# Fitting an antibody to a charged site on an endolysin

A protein surface rich in lysine and arginine poses a chemical problem. These side chains end in positive charges, but their stems are hydrocarbon, so a binder can meet each with an acid, a nonpolar group or both. Here they lie among tyrosines, leucines and glycines on an endolysin glycoside hydrolase, and the binder is an antibody Fv.

Target sequence: MIDIKKYLSALNIDSSWESILKKYLLAYNITKEKDIKMFLAQTSHESLSYKRLEESFKYRPEVLIKVFPKYFKTLEDAKDILSRGDEALANRVYGGRLGNNFDEGYKYRGRGIIQLTGKSNYIYYGKLLNIDLVNNPDWLLERNVAVNVACCYWINRGLLGIDDIRKATKKINGGYNGLEDRIKRYKKIENL

Starting Fv: VH: QVHLVQSGAEVKEPGSSVTVSCKASGGDFDTMAISWVRQAPGQGLEWMGGIDRLINMVTSAQRFQGRVTFTADESTTTVYMDLSSLRSDDTAVYYCARVDYEPLPPSIGIDPDGLDSWGQGTLVTVSS VL: EIVMTQSPATLSLSSGERATLSCRASRSVGRELAWYQQKPGQAPRLLIYDLPFLATGFSARFAGSGSGTEFTLTISSLQSEDSAIYYCQQYMDLSAWTFGQGTKVEIK

Predicted structure:
């Protein structure tokens, strides 16, 4: 397997992640240079260079409207939900969908380096890995679990062999959210 | 703007197999999800499963498991439904339909929004 | 699997009346419920999705409401072109999508 140290450095990922990444990338046969670069660029976007493993609900009201325009139409609505706290906001946008009950949106918020979200995903990947994620969602904050789940997600979603950043982004999140940042991160390692 | 055009009607013998094609135009086939729904004469809609190139999943409804196969040909942007061991109660109009997805920023939660584009339907008649 | 039950089977109303169609799920489907309109000889058309959102091309006379296990489609002033069969469908369970048996709406 190729040396990933230079990619981690360029993406500002702490070197303490190297041994964990090499272990699981090898275990899942994510070993071609293009696949490793795409994986690192995309997961670094999702986790802010592996620094944020848990989704934040701290938004300015005007940013909240831009991120969730379907659910927040006015500044007043955005300020109101933000004043009610993180759980209320998460349940408004994730409750009753992704397999969540109406009060489970916060419980199954994004976690790990791939930001796995939704009760159905926690059940599905928990079963695939024989890890009881649905009852222990915070286990995704542990680095080995985070990398294991991210690699499993990568294989399961058919991301191997995709060298087009737009296509990979759509397969990851269903759209092009964060595309500019994902391209920027990929370009930092593309020619190394 | 996605358009789905299906193959023509078929008459089949019991115990045989049928392949219904669904050619997609418009949209990005590489990330397209196609579901199959059938409707027996005078009856309601019945989901059969489908092939989802966005989430990389092939699903068959339990009642068709072992008899139905879904495939895709990227070079012709065509999805196929193969149903084997046909019986008279498989006589129906077979529809392909696109699954619409809504991205849920900032996460990887992907939520379907129903079947937003439908093919014209293919009548399959199973006779003795 | 999640069983979807619609009522009534047939709804006969005069033009201009309010139509109310019911759909019940055997387990909670949250907001992941769609309504389809199907006219004779045609494929179904998506009408309502991710409650209460109305699909493009339909009049605001159509409104979807409800959550969890109980859902309603309302047509506020029935027009002749609304004569069709209406189906509800849950998509909460990605491995087993299910439809209700349909409600036929007719103008009398």
């Amino acid at each position: 397997m190729i040396d990933i140290k230079k990619y981690l450095s360029a993406l500002n990922i702490d070197s303490s992640w190297e041994s964990i990444l090499k272990k699981y990338l090898l275990a899942y046969n994510i070993t071609k240079e293009k696949d490793i670069k795409m994986f690192l660029a995309q997961t670094s976007h999702e986790s802010l260079s592996y620094k944020r493993l848990e989704e934040s609900f701290k938004y300015r009201p005007e940013v909240l409207i831009k991120v969730f325009p379907k659910y927040f139409k006015t500044l007043e609505d955005a300020k109101d939900i933000l004043s009610r706290g993180d759980e209320a906001l998460a349940n408004r946008v994730y409750g009753g969908r992704l397999g969540n009950n109406f009060d489970e949106g916060y419980k199954y918020r994004g976690r790990g380096i791939i930001q796995l979200t939704g009760k159905s995903n926690y059940i599905y990947y928990g079963k695939l890995l024989n890890i009881d994620l649905v009852n222990n969602p915070d286990w995704l904050l542990e680095r080995n679990v985070a990398v294991n789940v991210a690699c499993c997600y990568w294989i399961n979603r058919g991301l191997l062999g995709i060298d087009d950043i737009r296509k990979a982004t759509k397969k990851i999140n269903g759209g092009y959210n964060g595309l500019e940042d994902r391209i920027k991160r990929y370009k930092k390692i593309e020619n190394l | 703007q996605v358009h789905l055009v299906q193959s023509g009607a078929e008459v089949k013998e019991p115990g045989s197999s049928v392949t219904v094609s669904c050619k997609a135009s418009g949209g990005d086939f590489d990330t397209m999800a196609i579901s199959w729904v059938r409707q027996a004469p005078g009856q309601g809609l019945e989901w059969m499963g489908g092939i989802d190139r966005l989430i990389n999943m092939v699903t068959s409804a339990q009642r068709f498991q072992g008899r139905v196969t879904f495939t895709a040909d990227e070079s012709t942007t065509t999805v196929y439904m193969d149903l084997s061991s046909l019986r008279s109660d498989d006589t129906a109009v077979y529809y392909c339909a696109r699954v619409d997805y809504e991205p849920l920023p900032p996460s990887i939660g992907i939520d379907p929004d129903g079947l937003d584009s439908w093919g014209q339907g293919t009548l399959v008649t199973v006779s003795s | 699997e999640i069983v979807m039950t619609q009522s009534p089977a047939t709804l006969s109303l005069s033009s201009g009346e309010r139509a109310t169609l019911s759909c019940r799920a055997s387990r909670s489907v949250g907001r992941e419920l769609a309504w389809y309109q199907q006219k004779p000889g045609q494929a179904p058309r998506l009408l309502i999705y991710d409650l209460p959102f109305l699909a493009t091309g339909f009049s605001a006379r159509f409104a979807g409401s409800g959550s969890g296990t109980e859902f309603t489609l309302t047509i506020s002033s029935l027009q002749s072109e609304d004569s069709a069969i209406y189906y509800c469908q849950q998509y909460m369970d990605l491995s087993a999508w299910t439809f209700g048996q349909g409600t036929k709406v007719e103008i009398k």

The effect of each swap is inferred from modelling, so structures and outcomes alike are computed rather than measured. Antibody residues are labelled VH or VL and numbered sequentially along each chain; unlabelled numbered residues belong to the target. Each variant is built on the current lead, initially the starting Fv.

## 1. Proline in place of VH Glu102

This swap is predicted to leave the antibody's hold on the target far looser. The CDR-H3 glutamate packs against Lys70 and forms salt bridges with Lys70 and Arg97. With proline, no reliable bound arrangement emerges. Besides removing the charge, proline restricts the backbone just before VH Pro103, which may distort the loop. The starting Fv remains the lead.

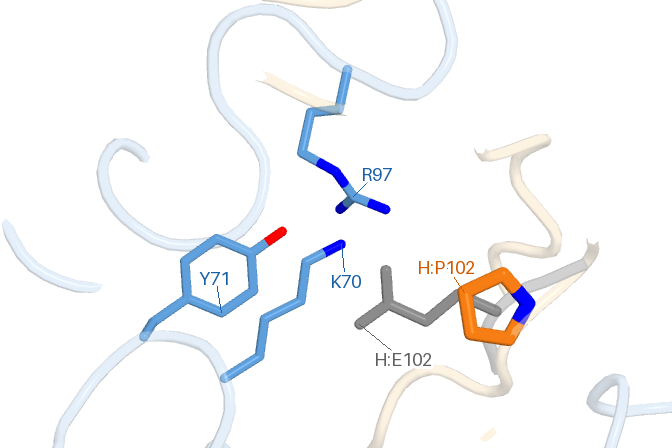
Proline in place of VH Glu102 near Lys70, Tyr71 and Arg97, with the old side chain gray, the new one orange and target residues blue. These views use one predicted model apiece and draw its polar contacts as dashes; the discussion ignores those that don't recur across predictions.

## 2. Tryptophan in place of VH Asp30

Versus the current lead, this variant is predicted to be the stronger binder. The CDR-H1 aspartate touches Lys167 and pairs with its charge, whereas tryptophan lies against Lys167, Lys170 and Lys171. Its broad ring plausibly suits their hydrocarbon stems. Nearby, VH Asp28 gains a salt bridge to Lys170, and VH Leu54 loses contact with that lysine but gains a backbone hydrogen bond to Arg157. The tryptophan is carried forward.

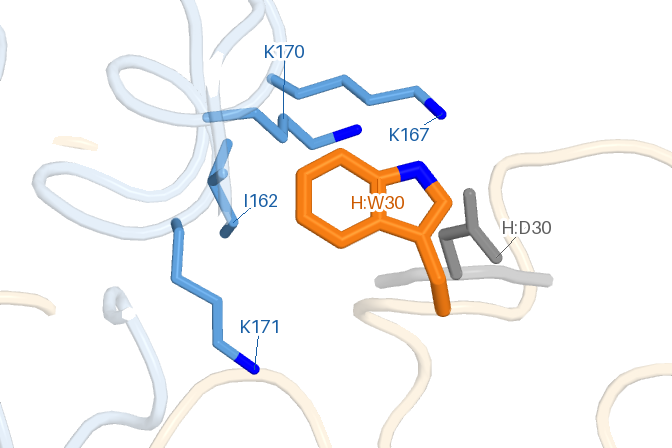
Tryptophan in place of VH Asp30, with Ile162, Lys167, Lys170 and Lys171.

## 3. Leucine in place of VH Ile55

For this CDR-H2 swap, the computation gives tighter binding. Isoleucine rests on Arg157, while leucine only grazes Asn156 and Arg157, so the contacts do not explain the gain. Moving the side-chain branch away from the backbone may let the loop settle more comfortably. This variant becomes the lead.

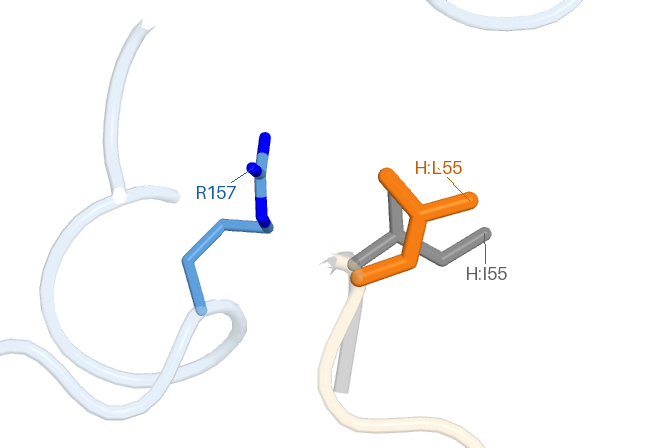
Leucine in place of VH Ile55, beside Arg157.

## 4. Threonine in place of VH Ser107

Once threonine is in this CDR-H3 position, affinity is expected to be about the same. In the current lead, serine just brushes Glu46 and Asn173; threonine, with its extra methyl, packs against Glu55 and Thr117. Other contacts come and go, including the loss of VH Leu54 against Lys171, and the changes may cancel. Serine stays.

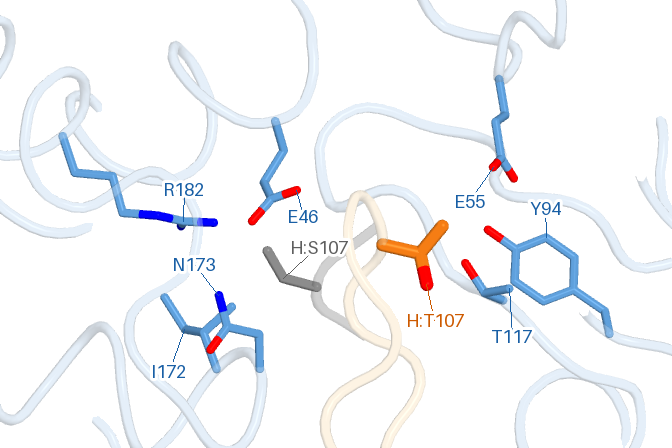
Threonine in place of VH Ser107, among Glu46, Glu55, Tyr94, Thr117, Asn173 and Arg182.

## 5. Asparagine in place of VH Leu54

Our model suggests that this swap greatly hinders recognition of the target. The CDR-H2 leucine packs against Lys171 and Gly174, and its backbone hydrogen-bonds to Arg157. Asparagine keeps the bond but loses the packing. Although similar in size, its polar amide is probably a poor substitute for a branched hydrocarbon here. Leucine is retained.

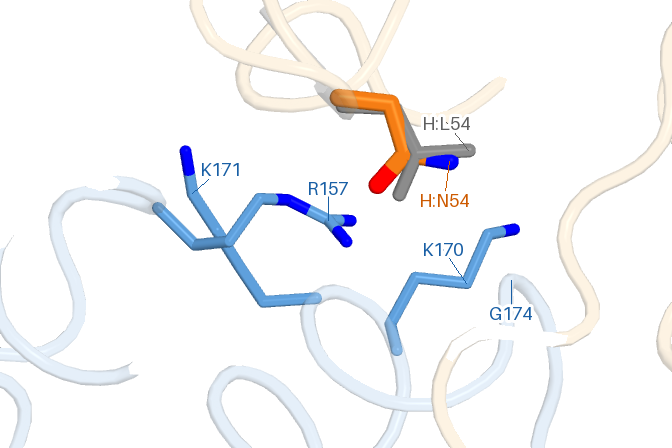
Asparagine in place of VH Leu54, with Arg157, Lys170, Lys171 and Gly174.

## 6. Valine in place of VH Ile110

Valine leaves the predicted hold on the target essentially as it was. Both side chains pack against Asn173 from CDR-H3, which suggests that isoleucine's additional carbon contributes little. The lead keeps isoleucine.

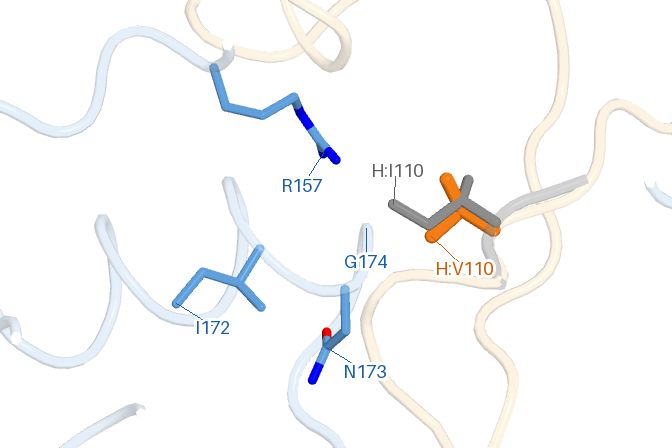
Valine in place of VH Ile110, near Arg157, Ile172, Asn173 and Gly174.

## 7. Tryptophan in place of VH Leu54

Against the current lead, this variant is modelled as a much weaker binder. Tryptophan preserves the Arg157 bond and Gly174 contact, reaches Asn173 and hydrogen-bonds to the backbone of Lys170. However, it gives up leucine's packing on Lys171, while VH Thr31 loses Lys170 and VH Ile110 loses Asn173. The large ring may disturb a close fit, despite its new contacts. The swap is dropped.

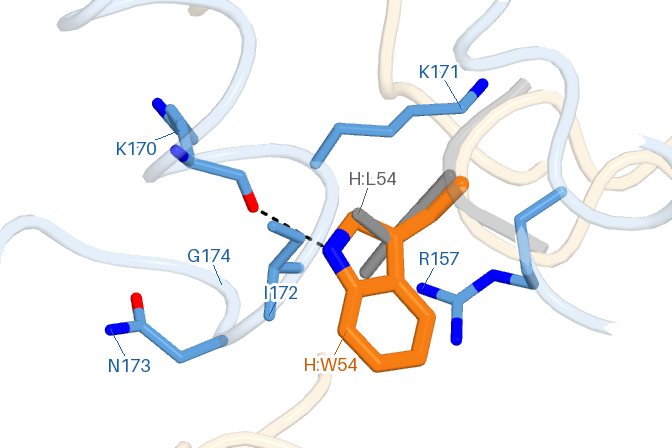
Tryptophan in place of VH Leu54, with Arg157, Lys170, Lys171, Asn173 and Gly174.

## 8. Isoleucine in place of VH Asp111

The computed result is tighter binding. The CDR-H3 aspartate packs against Arg97 and Leu98 and forms a salt bridge with Arg97; isoleucine retains only the Arg97 packing. Elsewhere, VH Pro105 shifts from Phe68 to Asn177 and VH Ser107 meets Thr117, while the VH Asp113 salt bridge to Lys70 and the VL Asp50 hydrogen bond to Tyr71 disappear.

These contacts offer no clear explanation. One possibility is that stripping water from the aspartate costs more than its salt bridge repays, making an uncharged neighbor better for the arginine stem. Isoleucine joins the lead.

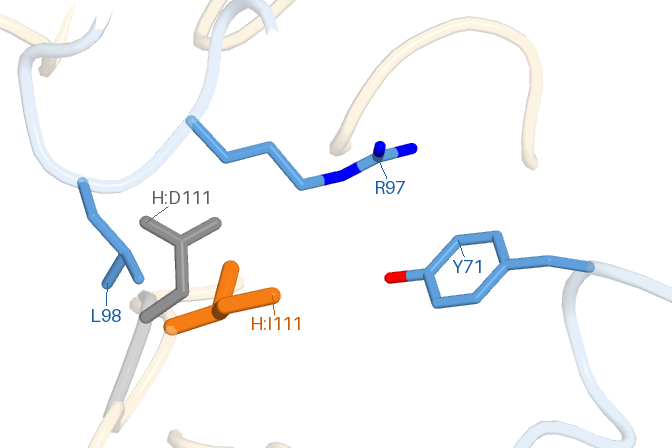
Isoleucine in place of VH Asp111, with Tyr71, Arg97 and Leu98.

## 9. Arginine in place of VL Phe53

With arginine in this CDR-L2 position, predicted affinity is practically unchanged. Like phenylalanine, it packs against Lys70, though it brings a positive charge close to the lysine's own, and VH Pro105 loses Asn177. Flexible side chains may allow water to screen the repulsion. Phenylalanine stays.

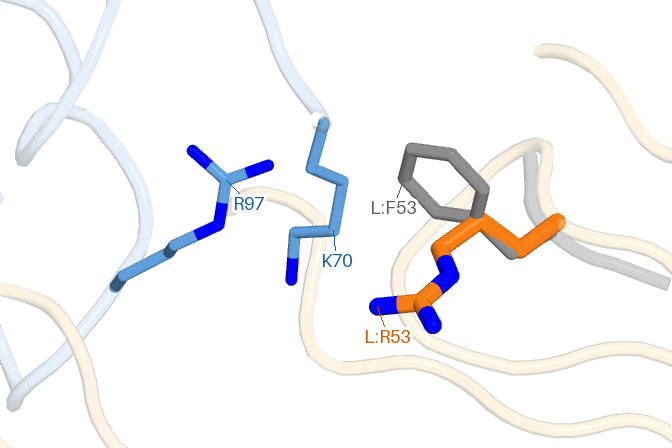
Arginine in place of VL Phe53, near Lys70 and Arg97.

## 10. Methionine in place of VH Ile111

The model suggests that methionine has little effect on recognition. It lies against Arg97 as isoleucine does, so branching seems unnecessary here. The contacts of VH Pro105 with Phe68 and VL Asp50 with Tyr71 return, while those of VH Pro105 with Asn177 and VH Ser107 with Thr117 go. The lead is unchanged.

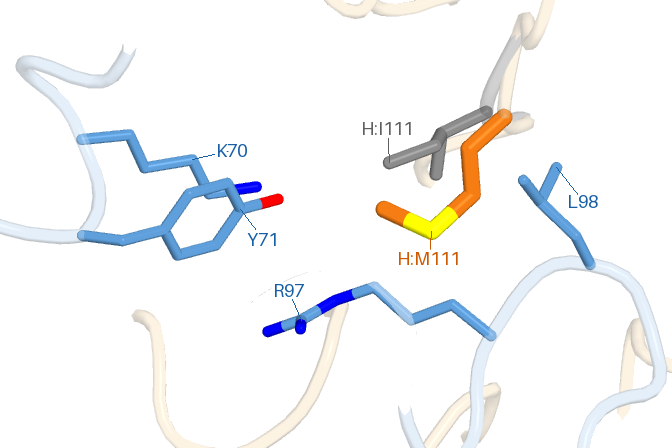
Methionine in place of VH Ile111, with Lys70, Tyr71, Arg97 and Leu98.

## 11. Lysine in place of VH Leu54

Lysine is expected to loosen the antibody's hold sharply. It keeps the Arg157 bond and Gly174 contact and adds a hydrogen bond to the Lys170 backbone, but it loses Lys171 and places a positive charge among basic residues. Asparagine, tryptophan and lysine all forfeit the Lys171 packing. Since the threonine variant loses it without penalty, leucine's overall shape and nonpolar character probably matter more than that contact alone. Leucine remains.

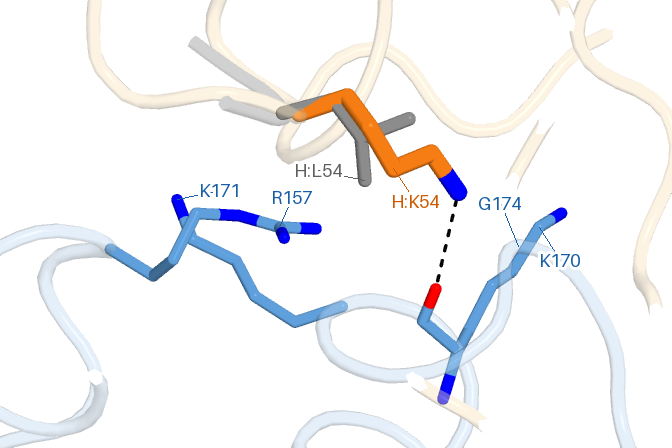
Lysine in place of VH Leu54, with Arg157, Lys170, Lys171 and Gly174.

## 12. Alanine in place of VH Gly109

Compared with the current lead, the alanine variant is predicted to bind more strongly. Glycine, in CDR-H3, makes only glancing contact with Leu98 and Thr117. Alanine packs against Thr117 as VH Ser107 loses that contact, and the VH Asp113 salt bridge to Lys70 returns. The methyl may fill a small gap and also steady the loop. Alanine is carried forward.

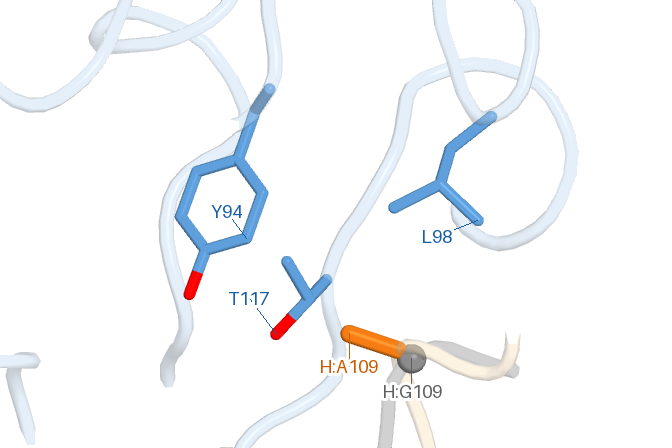
Alanine in place of VH Gly109, with Tyr94, Leu98 and Thr117.

## 13. Alanine in place of VL Leu51

Computed binding is about the same after this swap. The CDR-L2 leucine only skims Arg97, and alanine makes no lasting target contact. VL Arg31 loses its packing on Arg97 and VL Phe53 on Tyr71, apparently at little cost. The position seems peripheral, and leucine stays.

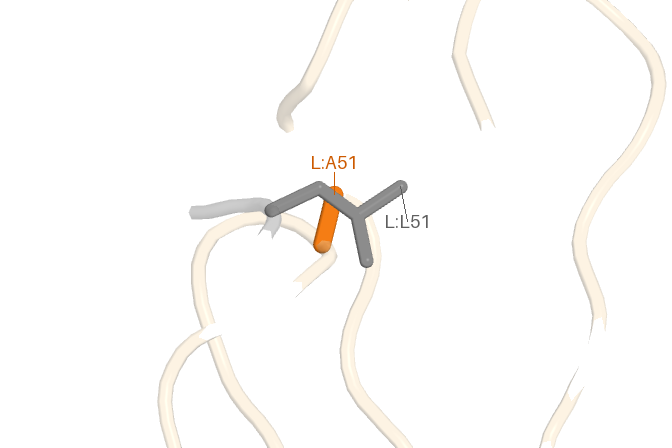
Alanine in place of VL Leu51, with no target residue close enough to be drawn.

## 14. Tyrosine in place of VH Glu102

Once tyrosine is in the sequence, affinity is expected to remain much as it is. It preserves glutamate's packing on Lys70 without the salt bridge, and VL Asp50 regains its hydrogen bond to Tyr71. The charge thus appears dispensable in this lead, which points to backbone restriction as proline's likelier problem. Glutamate is kept.

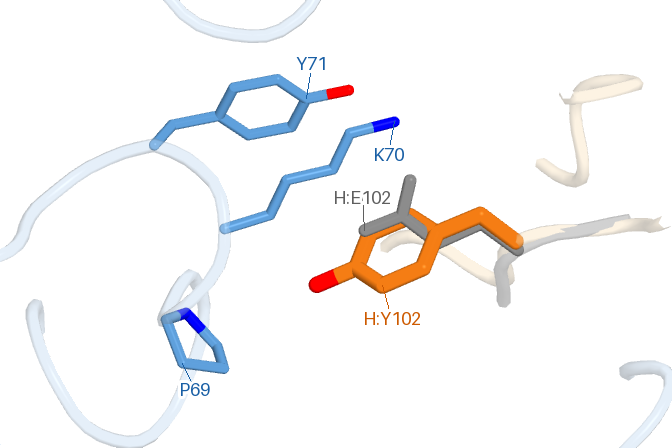
Tyrosine in place of VH Glu102, beside Pro69, Lys70 and Tyr71.

## 15. Leucine in place of VH Pro106

Our model suggests that this CDR-H3 swap hardly affects recognition. Proline rests on Tyr94, whereas leucine reaches Tyr59, Val67 and Phe68. VH Leu104 gains a backbone hydrogen bond to Asn177 but loses Phe68, and the contacts of VH Asp113 with Lys70 and VL Phe53 with Tyr71 lapse. This looks like an even trade, and proline stays.

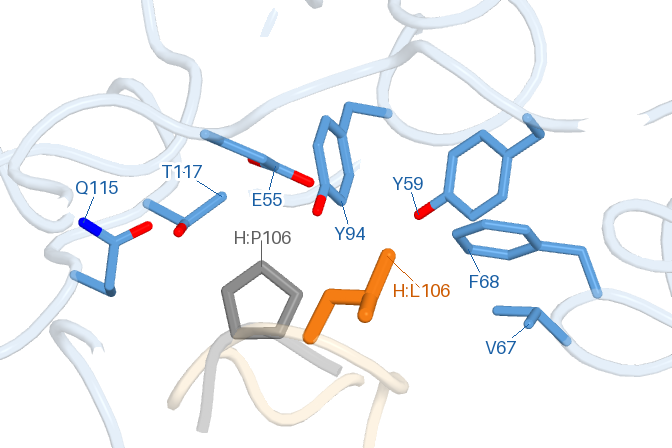
Leucine in place of VH Pro106, among Tyr59, Val67, Phe68 and Tyr94.

## 16. Valine in place of VH Ile111

Valine leaves the modelled hold about as tight as before. In the current lead, isoleucine touches both Arg97 and Leu98, and the smaller valine appears sufficient to do the same. VH Pro105 adds a backbone hydrogen bond to Tyr94 and VH Pro106 meets Gln115, without evident benefit. Isoleucine is retained.

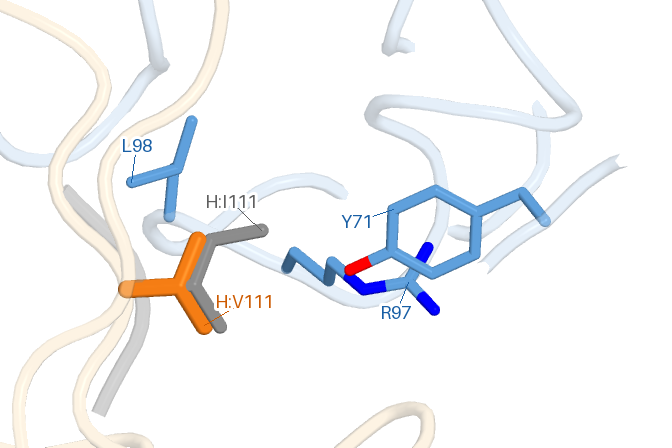
Valine in place of VH Ile111, with Tyr71, Arg97 and Leu98.

## 17. Tyrosine in place of VH Ile111

Versus the current lead, this variant is predicted to be an equally good binder. Tyrosine also packs against Arg97 and Leu98, with the same neighboring gains as valine. The position seems to accept uncharged side chains of quite different sizes, provided they offer a nonpolar face. The lead stands.

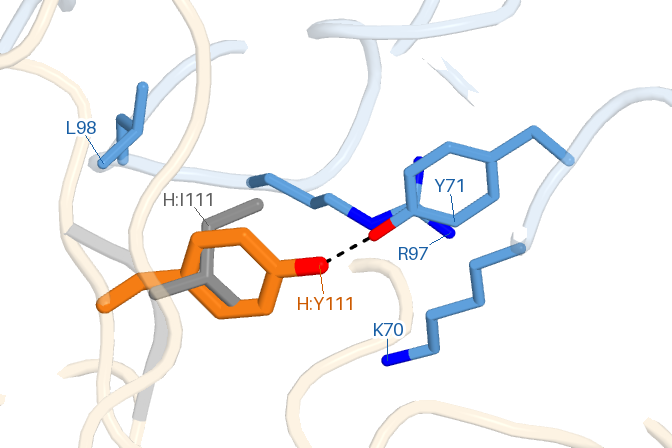
Tyrosine in place of VH Ile111, with Lys70, Tyr71, Arg97 and Leu98.

## What this target wants from a binder

The best design is variant 12, which carries VH Trp30, Leu55, Ala109 and Ile111. It is predicted to bind far more strongly than the starting Fv, and its interface is modelled with confidence.

Final Fv: VH: QVHLVQSGAEVKEPGSSVTVSCKASGGDFWTMAISWVRQAPGQGLEWMGGIDRLLNMVTSAQRFQGRVTFTADESTTTVYMDLSSLRSDDTAVYYCARVDYEPLPPSIAIIPDGLDSWGQGTLVTVSS VL: EIVMTQSPATLSLSSGERATLSCRASRSVGRELAWYQQKPGQAPRLLIYDLPFLATGFSARFAGSGSGTEFTLTISSLQSEDSAIYYCQQYMDLSAWTFGQGTKVEIK

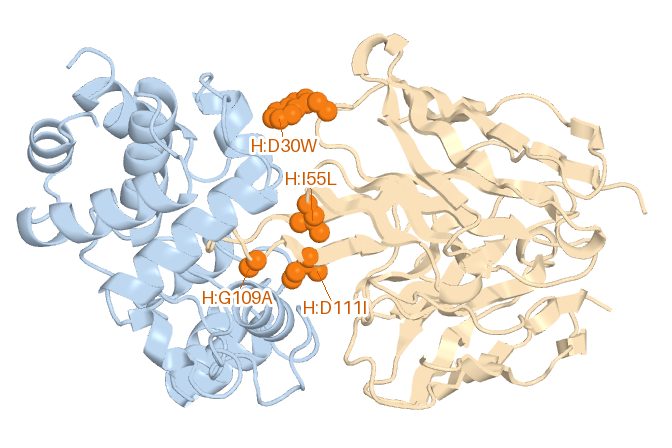
The final complex, with the target pale blue, the binder pale orange and side chains that differ from the start as orange spheres.

The predictions favor nonpolar cover for the stems of basic residues: tryptophan at VH 30 against Lys167, Lys170 and Lys171, and isoleucine, valine, methionine or tyrosine at VH 111 against Arg97. They favor leucine at VH 54, alanine at VH 109 against Thr117 and, for less clear reasons, leucine at VH 55.

Other contacts in the final model are untested by swaps. VH Leu104, Pro105 and Ile108 meet hydrophobic residues including Phe68, Tyr94 and Leu116, while VH Asp28, VH Asp113 and VL Asp50 supply salt bridges to Lys170, Lys70 and Arg97. VH 106, 107 and 110 and VL 51 and 53 each tolerate the alternative tried.

The predictions argue against proline at VH 102, against asparagine, tryptophan or lysine at VH 54, and against assuming that an acid is always the best partner for a positive charge.